# Nanobody edits against a metal-dependent phosphohydrolase

A proline set in a helix marks this site on a metal-dependent phosphohydrolase from Pseudomonadota. It lies in a hydrophobic patch bordered by charged and polar side chains. All structures and outcomes described here are computed predictions, plausible but untested by experiment.

Target sequence: MKKGMTIAALAGLLLGTAPAAHAQAASGWRERLETFAHDHFRHPAWGWQHSRRDYDLARTLARSDGVALDDDVLFAAAFIHDIAAFAPWEDKDPSHDHSDVGADKLGPVLLGLGFPAGKIEQVRTATRTHMFYRQASSPEAIYLHDADALDWLGALGVARILATVEHGNPPPSPADPDAEPDLPHALATIERNLAQVPPGIQSPSARIRAAALVEEARGLLTRIRSEANGAL

Starting nanobody sequence: DVQLVESGGGLVQAGGSLRLSCAASGFNIGLDTTYWGRQAPGKGREWVSGINWGGGDPAYASSVKGRFTISRDNAKNTLYLQMNNLKPEDTALYYCAKFSIEAYGSEEYWGQGTQVTVSS

In silico complex, binder last:
Amino acid sequence: MKKGMTIAALAGLLLGTAPAAHAQAASGWRERLETFAHDHFRHPAWGWQHSRRDYDLARTLARSDGVALDDDVLFAAAFIHDIAAFAPWEDKDPSHDHSDVGADKLGPVLLGLGFPAGKIEQVRTATRTHMFYRQASSPEAIYLHDADALDWLGALGVARILATVEHGNPPPSPADPDAEPDLPHALATIERNLAQVPPGIQSPSARIRAAALVEEARGLLTRIRSEANGAL
Amino acid sequence: DVQLVESGGGLVQAGGSLRLSCAASGFNIGLDTTYWGRQAPGKGREWVSGINWGGGDPAYASSVKGRFTISRDNAKNTLYLQMNNLKPEDTALYYCAKFSIEAYGSEEYWGQGTQVTVSS
Repeated sequence: MKKGMTIAALAGLLLGTAPAAHAQAASGWRERLETFAHDHFRHPAWGWQHSRRDYDLARTLARSDGVALDDDVLFAAAFIHDIAAFAPWEDKDPSHDHSDVGADKLGPVLLGLGFPAGKIEQVRTATRTHMFYRQASSPEAIYLHDADALDWLGALGVARILATVEHGNPPPSPADPDAEPDLPHALATIERNLAQVPPGIQSPSARIRAAALVEEARGLLTRIRSEANGAL
Repeated sequence: DVQLVESGGGLVQAGGSLRLSCAASGFNIGLDTTYWGRQAPGKGREWVSGINWGGGDPAYASSVKGRFTISRDNAKNTLYLQMNNLKPEDTALYYCAKFSIEAYGSEEYWGQGTQVTVSS
């Protein structure tokens, strides 16, 4: 199944009733959003698997802090927050922050998937503030923001950044634009994240976890640099 | 051929009202997600309001909630936006759009737009 439509059809609920998509809107929007994300948000660093990790971690962090969340808002925000990184929702204008673009693009998508209309604004707000350099204010927004920040840290964060290195993204050098991306650029990006991301974290449980993850990532960078300089 | 044609824009004083219409052809407005967006000069597109094919509650951006009302007339295949208590910051090109989720290849179509100018 992997698609909820099949189960409803096997139960015989389709005897001359409303279209299958309409009949399942009240109970199936999570499965439809997860399928949508799987089909459209394919990237090694910020694709649908990153979205799943953010959802799971945000719940864990909030539970550790004794904070109740609206799970519908969190689930939708986690799976939709990077929508502006993907066609056709992306905006190539560098003056437009992807968090703002995503907040402006996600409404029709969530409506079409059957997500509760009354909760869309909460998802838009969480999306607008999800980056570590923004200030989140609702519980769902804070824990998404912090989970997203933590996913840049640690060994997984190192792997995510390395997975984004390719020719022309980011460019290797203005002096040699045809050069392949190199390891020193990737390591410098990781170092910048380790310095810039943790100060933006807002929740108590995420701050505690960030310290350990930063130490782990720095140890890995030390080993990578040692090997790259001939210490194999 | 999917077409969306907006009308009803114009110049209005702050506090005034306008009603926008979007005549749709090439698809059934009652079977798709449709919405209004706007774009102010020098700014990116901004979502305003949307309504689902199933007739559920409409959604609104917080900047317009309580002032704007989206509706549709399936018999006329037309989407509407009633705009009340207009403010200078509502000045923009307003366009209607559709989004289809059924193919999972998600398509967006939008019209040419209708200008709304709110004077202080």

Residues are numbered sequentially along each chain, without an antibody numbering scheme. The proline is the target's Pro108, initially surrounded by the binder's Thr33, Tyr35, Trp47 and Phe99. Every edit falls in one of the binder's three recognition loops, CDR1 to CDR3. Each design is built on and compared with the best so far, called the reference.

## Design 1

What happens when CDR2 takes N52R and A59I together?

The pair is computed to be strongly unfavorable. In the reference, binder Asn52 rests against target Leu111 and hydrogen-bonds to its backbone, while binder Ala59 meets target Leu111 and Ala117. The variant has no reliable pose. Larger side chains may crowd this surface, but neither edit can be blamed alone.

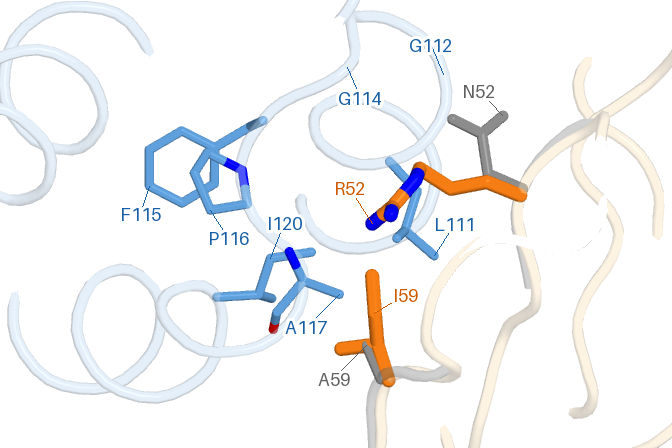
N52R and A59I are overlaid on the earlier pose, with old side chains gray, new ones orange and target residues, including Leu111 and Ala117, blue. Each close-up shows one of several predicted models, with close polar atoms joined by dashes; the text goes by what most predictions agree on, which may be fewer bonds.

## Design 2

How does S106Y, an added aromatic ring in CDR3, fare?

It is computed to be neutral and is not kept. Serine only grazes target His40, Pro88 and Trp89, whereas tyrosine settles against the last two. However, the pose shifts, and binder Trp47 leaves target Asp104 while binder Asn52 loses its hydrogen bond. The gains and losses may cancel.

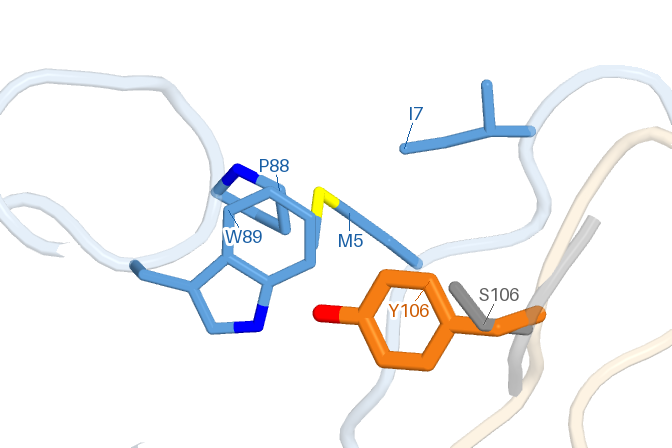
S106Y is shown in the new pose with target Pro88 and Trp89.

## Design 3

What does L31D, a change from hydrophobic to acidic in CDR1, do?

This edit is computed to be favorable, and the design becomes the reference. Leucine has no consistent target contact, and aspartate, in a shifted pose, just brushes target Lys3. A carboxylate may suit an exposed spot near a lysine, though so faint a contact explains little.

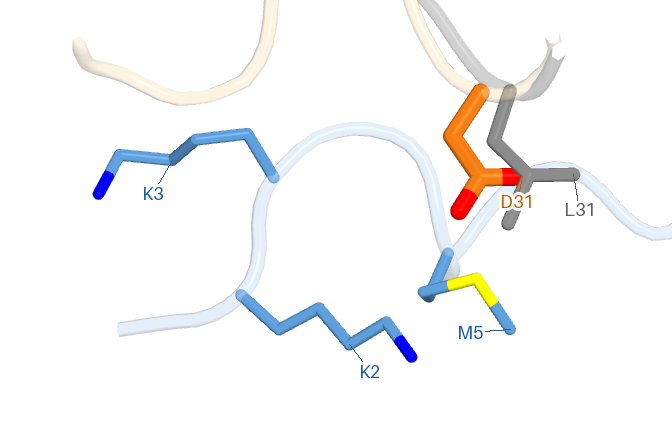
L31D is shown in the new pose with target Lys2, Lys3 and Met5.

## Design 4

How do N52Q in CDR2 and A103P in CDR3 compare with the reference?

Together they are computed to be unfavorable, so the reference stands. Glutamine lies against target Leu111 as asparagine does, and neither residue at binder position 103 steadily reaches the target. The pose moves, bringing binder Arg45 near the likewise positive target Lys105 and breaking the hydrogen bond from the backbone of binder Tyr104 to target His40. These indirect changes may account for the cost.

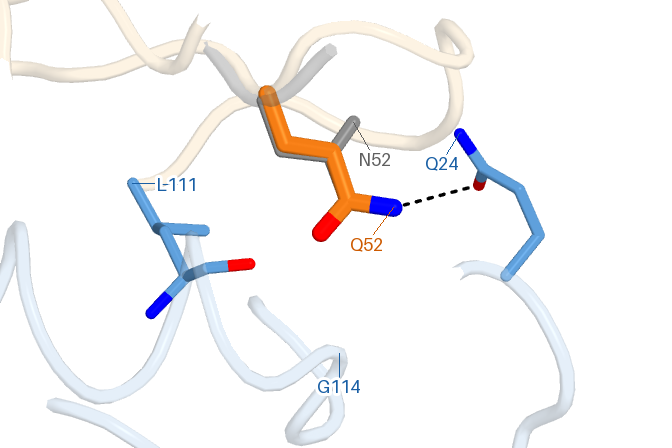
N52Q is shown in the new pose with target Gln24, Leu111 and Gly114.

## Design 5

What follows from G50P in CDR2 with S100I in CDR3?

The result is computed to be strongly unfavorable. Beforehand, binder Gly50 and Ser100 only skim target Leu111 and Lys3, respectively. Afterward, the binder cannot be placed with confidence. Such light contacts do not explain the drop, although proline's rigid backbone could distort the base of CDR2.

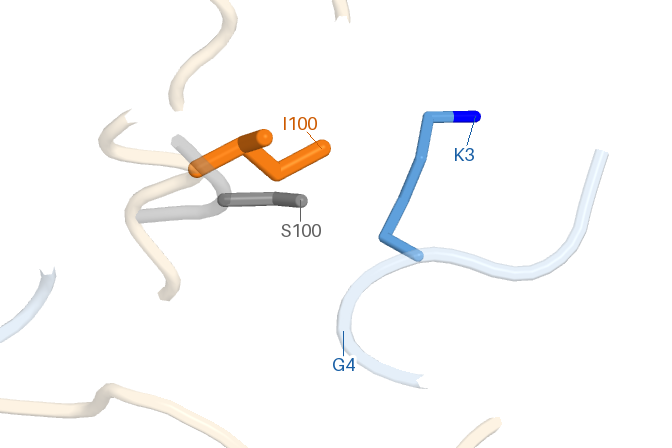
S100I is overlaid on the earlier pose with target Lys3 and Gly4.

## Design 6

How does CDR1 respond to D31N and T33R?

These edits are computed to be highly unfavorable, and no dependable pose emerges. In the reference, binder Asp31 is barely within reach of target Lys3, but binder Thr33 nestles against target Leu111 and hydrogen-bonds to the backbone of target Gly112. A long, charged arginine plausibly fits that niche poorly, though its effect is not isolated.

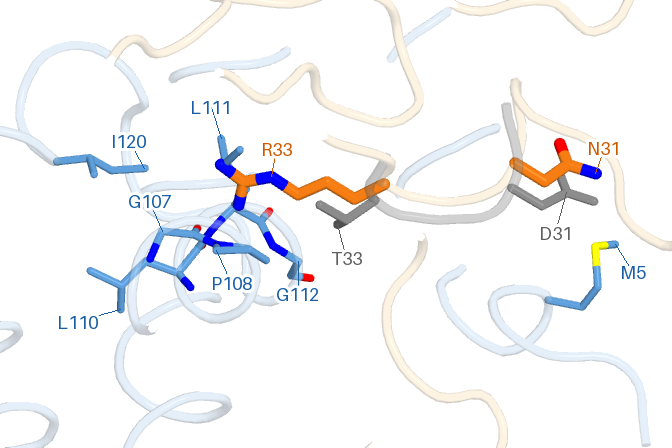
T33R and D31N are overlaid on the earlier pose with target Met5, Pro108, Leu111 and Gly112.

## Design 7

What comes of replacing two glycines, through G54Y in CDR2 and G105M in CDR3?

The change is computed to be neutral, leaving the reference in place. Tyrosine reaches target His22, Ala25 and Gly114, where glycine has no steady partner. Methionine, like the glycine it replaces, only grazes target His40. The pose shifts and binder Tyr104 loses its backbone hydrogen bond to that histidine, perhaps offsetting the added packing.

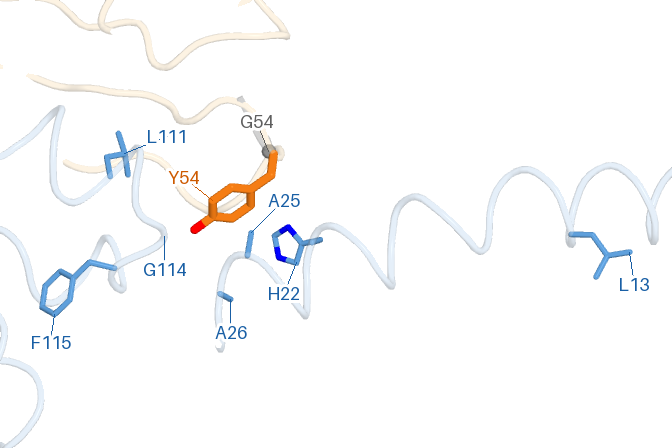
G54Y is shown with target His22, Ala25 and Gly114.

## Design 8

Where do P58I in CDR2 and F99L in CDR3 leave the binder?

They are computed to be strongly favorable, and both carry forward. Binder position 58 remains in marginal contact with target Ala117, and leucine covers target Pro108 and Val109 as phenylalanine does. In the shifted pose, binder Ser106 gains a hydrogen bond to target His40 as the backbone of binder Tyr104 loses its own, and binder Ala59 leaves target Ala117. The smaller leucine may seat CDR3 better, or removing proline may relax CDR2, but the two effects cannot be separated.

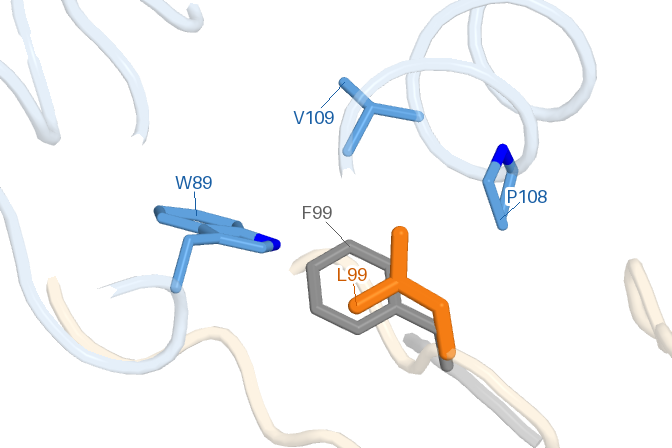
F99L is shown with target Trp89, Pro108 and Val109.

## Design 9

What is the effect of W53Q in CDR2 alongside A103P in CDR3?

This pairing is computed to be favorable and becomes the reference. Tryptophan merely brushes target Gly112, whereas glutamine's amide hydrogen-bonds to its backbone. Proline keeps alanine's faint contact with target Asp39, and binder Leu99 now also reaches target Trp89. The new bond is a plausible contributor. Proline's share is uncertain, since A103P also appears in the unfavorable design 4.

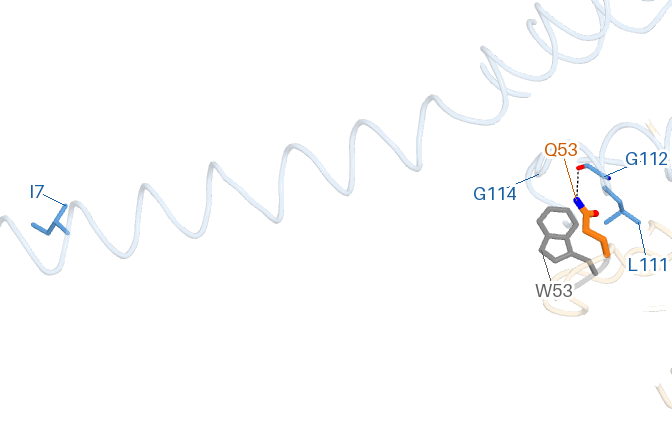
W53Q is shown with target Leu111, Gly112 and Gly114.

## Design 10

What happens when Y35L exchanges a CDR1 ring for a branched side chain?

On its own, the edit is computed to be strongly unfavorable. Binder Tyr35 lies against target Pro108, and the leucine variant finds no trustworthy pose. Aromatic faces often pack well on proline rings, so hydrophobicity alone is probably insufficient at this position.

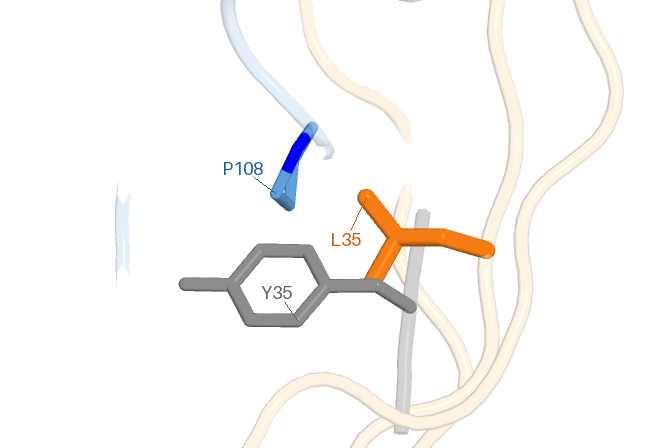
Y35L is shown with target Pro108.

## Design 11

How does CDR3 fare with Y104G and E108N?

The combination is computed to be highly unfavorable. Binder Tyr104 leans on target Asp39 and hydrogen-bonds to target Arg42, while glycine only skims target His40. Binder Glu108 forms a salt bridge with target Lys105, whereas the uncharged asparagine holds no steady contact. Binder Leu99 also loses target Trp89. Giving up two polar anchors at once may explain the result.

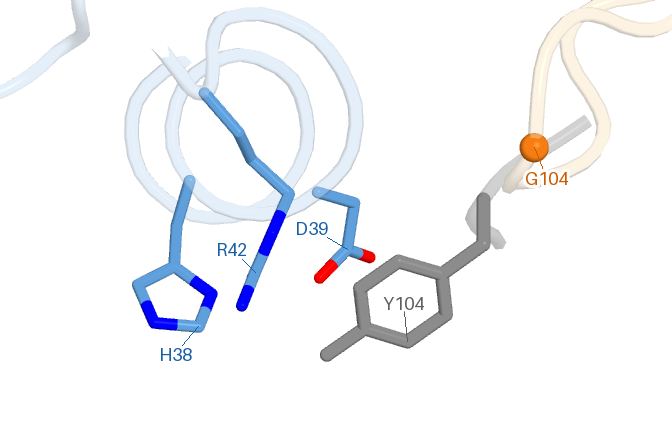
Y104G is shown with target His38, Asp39 and Arg42.

## Design 12

What do G50V in CDR2 and I101L in CDR3 bring?

This design is computed to be strongly unfavorable. Valine presses on target Pro108 and Leu111, where glycine hardly reaches the latter. Leucine keeps isoleucine's contacts with target Phe36 and Leu113 and adds Gly112. Binder Trp47 even gains a backbone hydrogen bond with target Asp104.

However, binder Glu46 now sits against that same negatively charged aspartate, and the binder loses the Gln53 hydrogen bond, the Glu108 salt bridge and Leu99's contact with target Trp89. The extra packing seems to displace more valuable interactions.

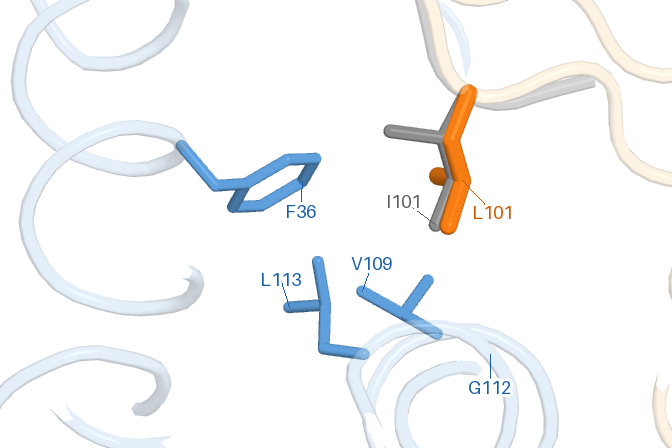
I101L is shown with target Phe36, Val109, Gly112 and Leu113.

## Design 13

How does G50S in CDR2 combine with E102A in CDR3?

The two are computed to be very unfavorable, with no reliable pose. In the reference, binder Gly50 lightly meets target Leu111, and binder Glu102 hydrogen-bonds to target His40 through its backbone. Alanine could in principle keep that bond, so the contacts leave the cause unclear. Designs 5 and 12 also replace Gly50, which suggests a need for glycine, although each carries a second edit.

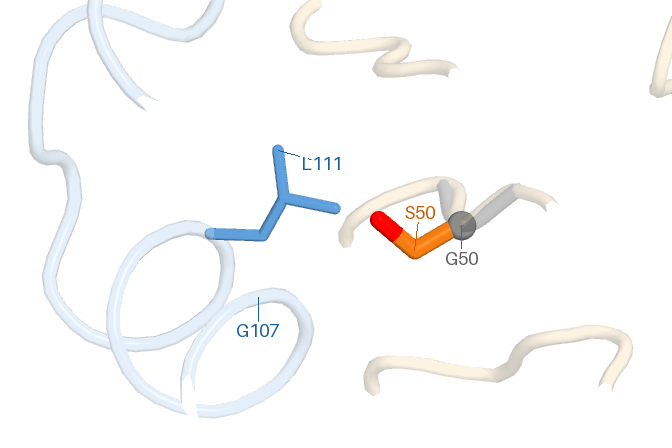
G50S is overlaid on the earlier pose with target Gly107 and Leu111.

## Design 14

What happens when Y104G in CDR3 is paired with I58L in CDR2?

This pair is computed to be neutral and is not adopted. Isoleucine grazes target Leu111 and Ala117, and leucine only the latter. Glycine gives up tyrosine's contacts with target Asp39 and Arg42, and binder Leu99 again loses target Trp89. Unless I58L compensates, binder Tyr104 appears dispensable, which points to the lost salt bridge as the likelier problem in design 11.

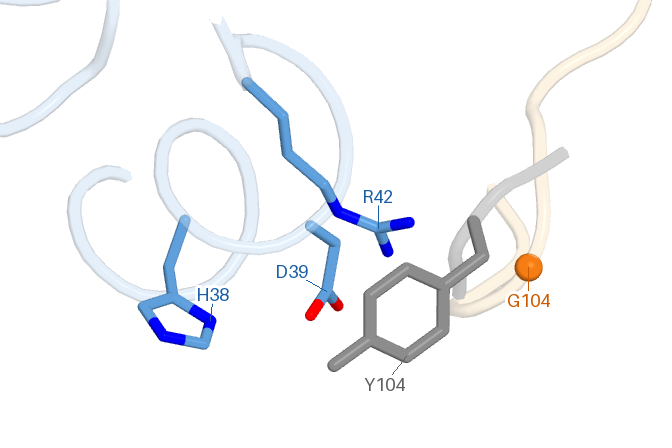
Y104G is shown beside target His38, Asp39 and Arg42.

## Design 15

What results from N52I in CDR2 and P103N in CDR3?

The edits are computed to be strongly unfavorable. In the reference, binder Asn52 rests on target Leu111 and binder Pro103 just reaches target Asp39. The variant has no credible pose to compare. A branched isoleucine may fit poorly, or CDR3 may loosen without its proline.

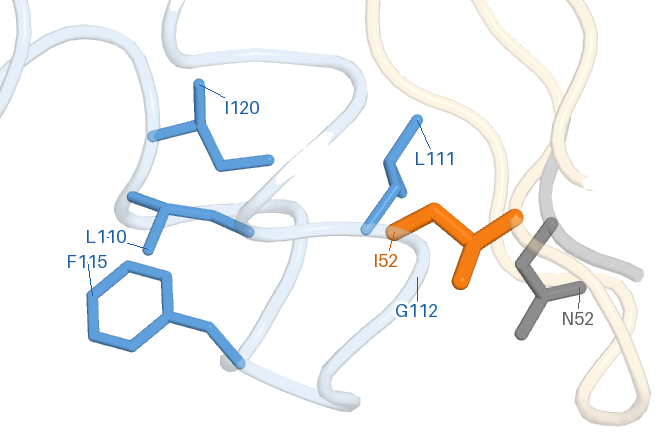
N52I is overlaid on the earlier pose with target Leu111, Gly112 and Phe115.

## What the target asks of a binder

The best overall is design 9, which carries L31D, W53Q, P58I, F99L and A103P. It is computed to be far more favorable than the start, with a confidently predicted interface.

Final sequence: DVQLVESGGGLVQAGGSLRLSCAASGFNIGDDTTYWGRQAPGKGREWVSGINQGGGDIAYASSVKGRFTISRDNAKNTLYLQMNNLKPEDTALYYCAKLSIEPYGSEEYWGQGTQVTVSS

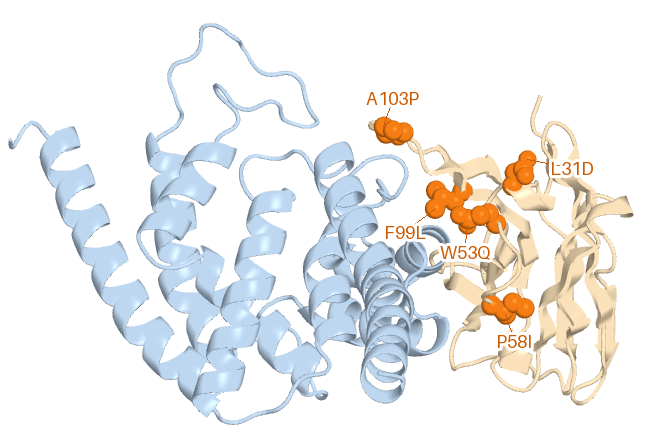
The final complex is shown with the target pale blue, the binder pale orange and side chains that differ from the start as orange spheres.

The predictions favor a closely fitted cover over the target helix bearing Pro108 and Leu111. On the binder, aromatic Tyr35 and Trp47 meet the proline, while compact Thr33, Asn52 and Ala59 meet the leucine. The binder's aliphatic Leu99 and Ile101 extend that cover to target Trp89, Val109, Phe36 and Leu113.

Around this core, they favor matched polar partners: binder Gln53 with the backbone of target Gly112, binder Ser62 with target Glu121, binder Ser106 and the Glu102 backbone with target His40, and binder Glu108 with target Lys105. Aspartate is preferred to leucine at binder position 31.

The clearest edit to avoid is Y35L. Designs that replace binder Gly50 or Asn52, put arginine at position 33 or neutralize Glu108 are also disfavored, though all of that evidence comes from paired edits. Extra tyrosines at the rim bring no predicted gain, so added contact is worth weighing against what it displaces.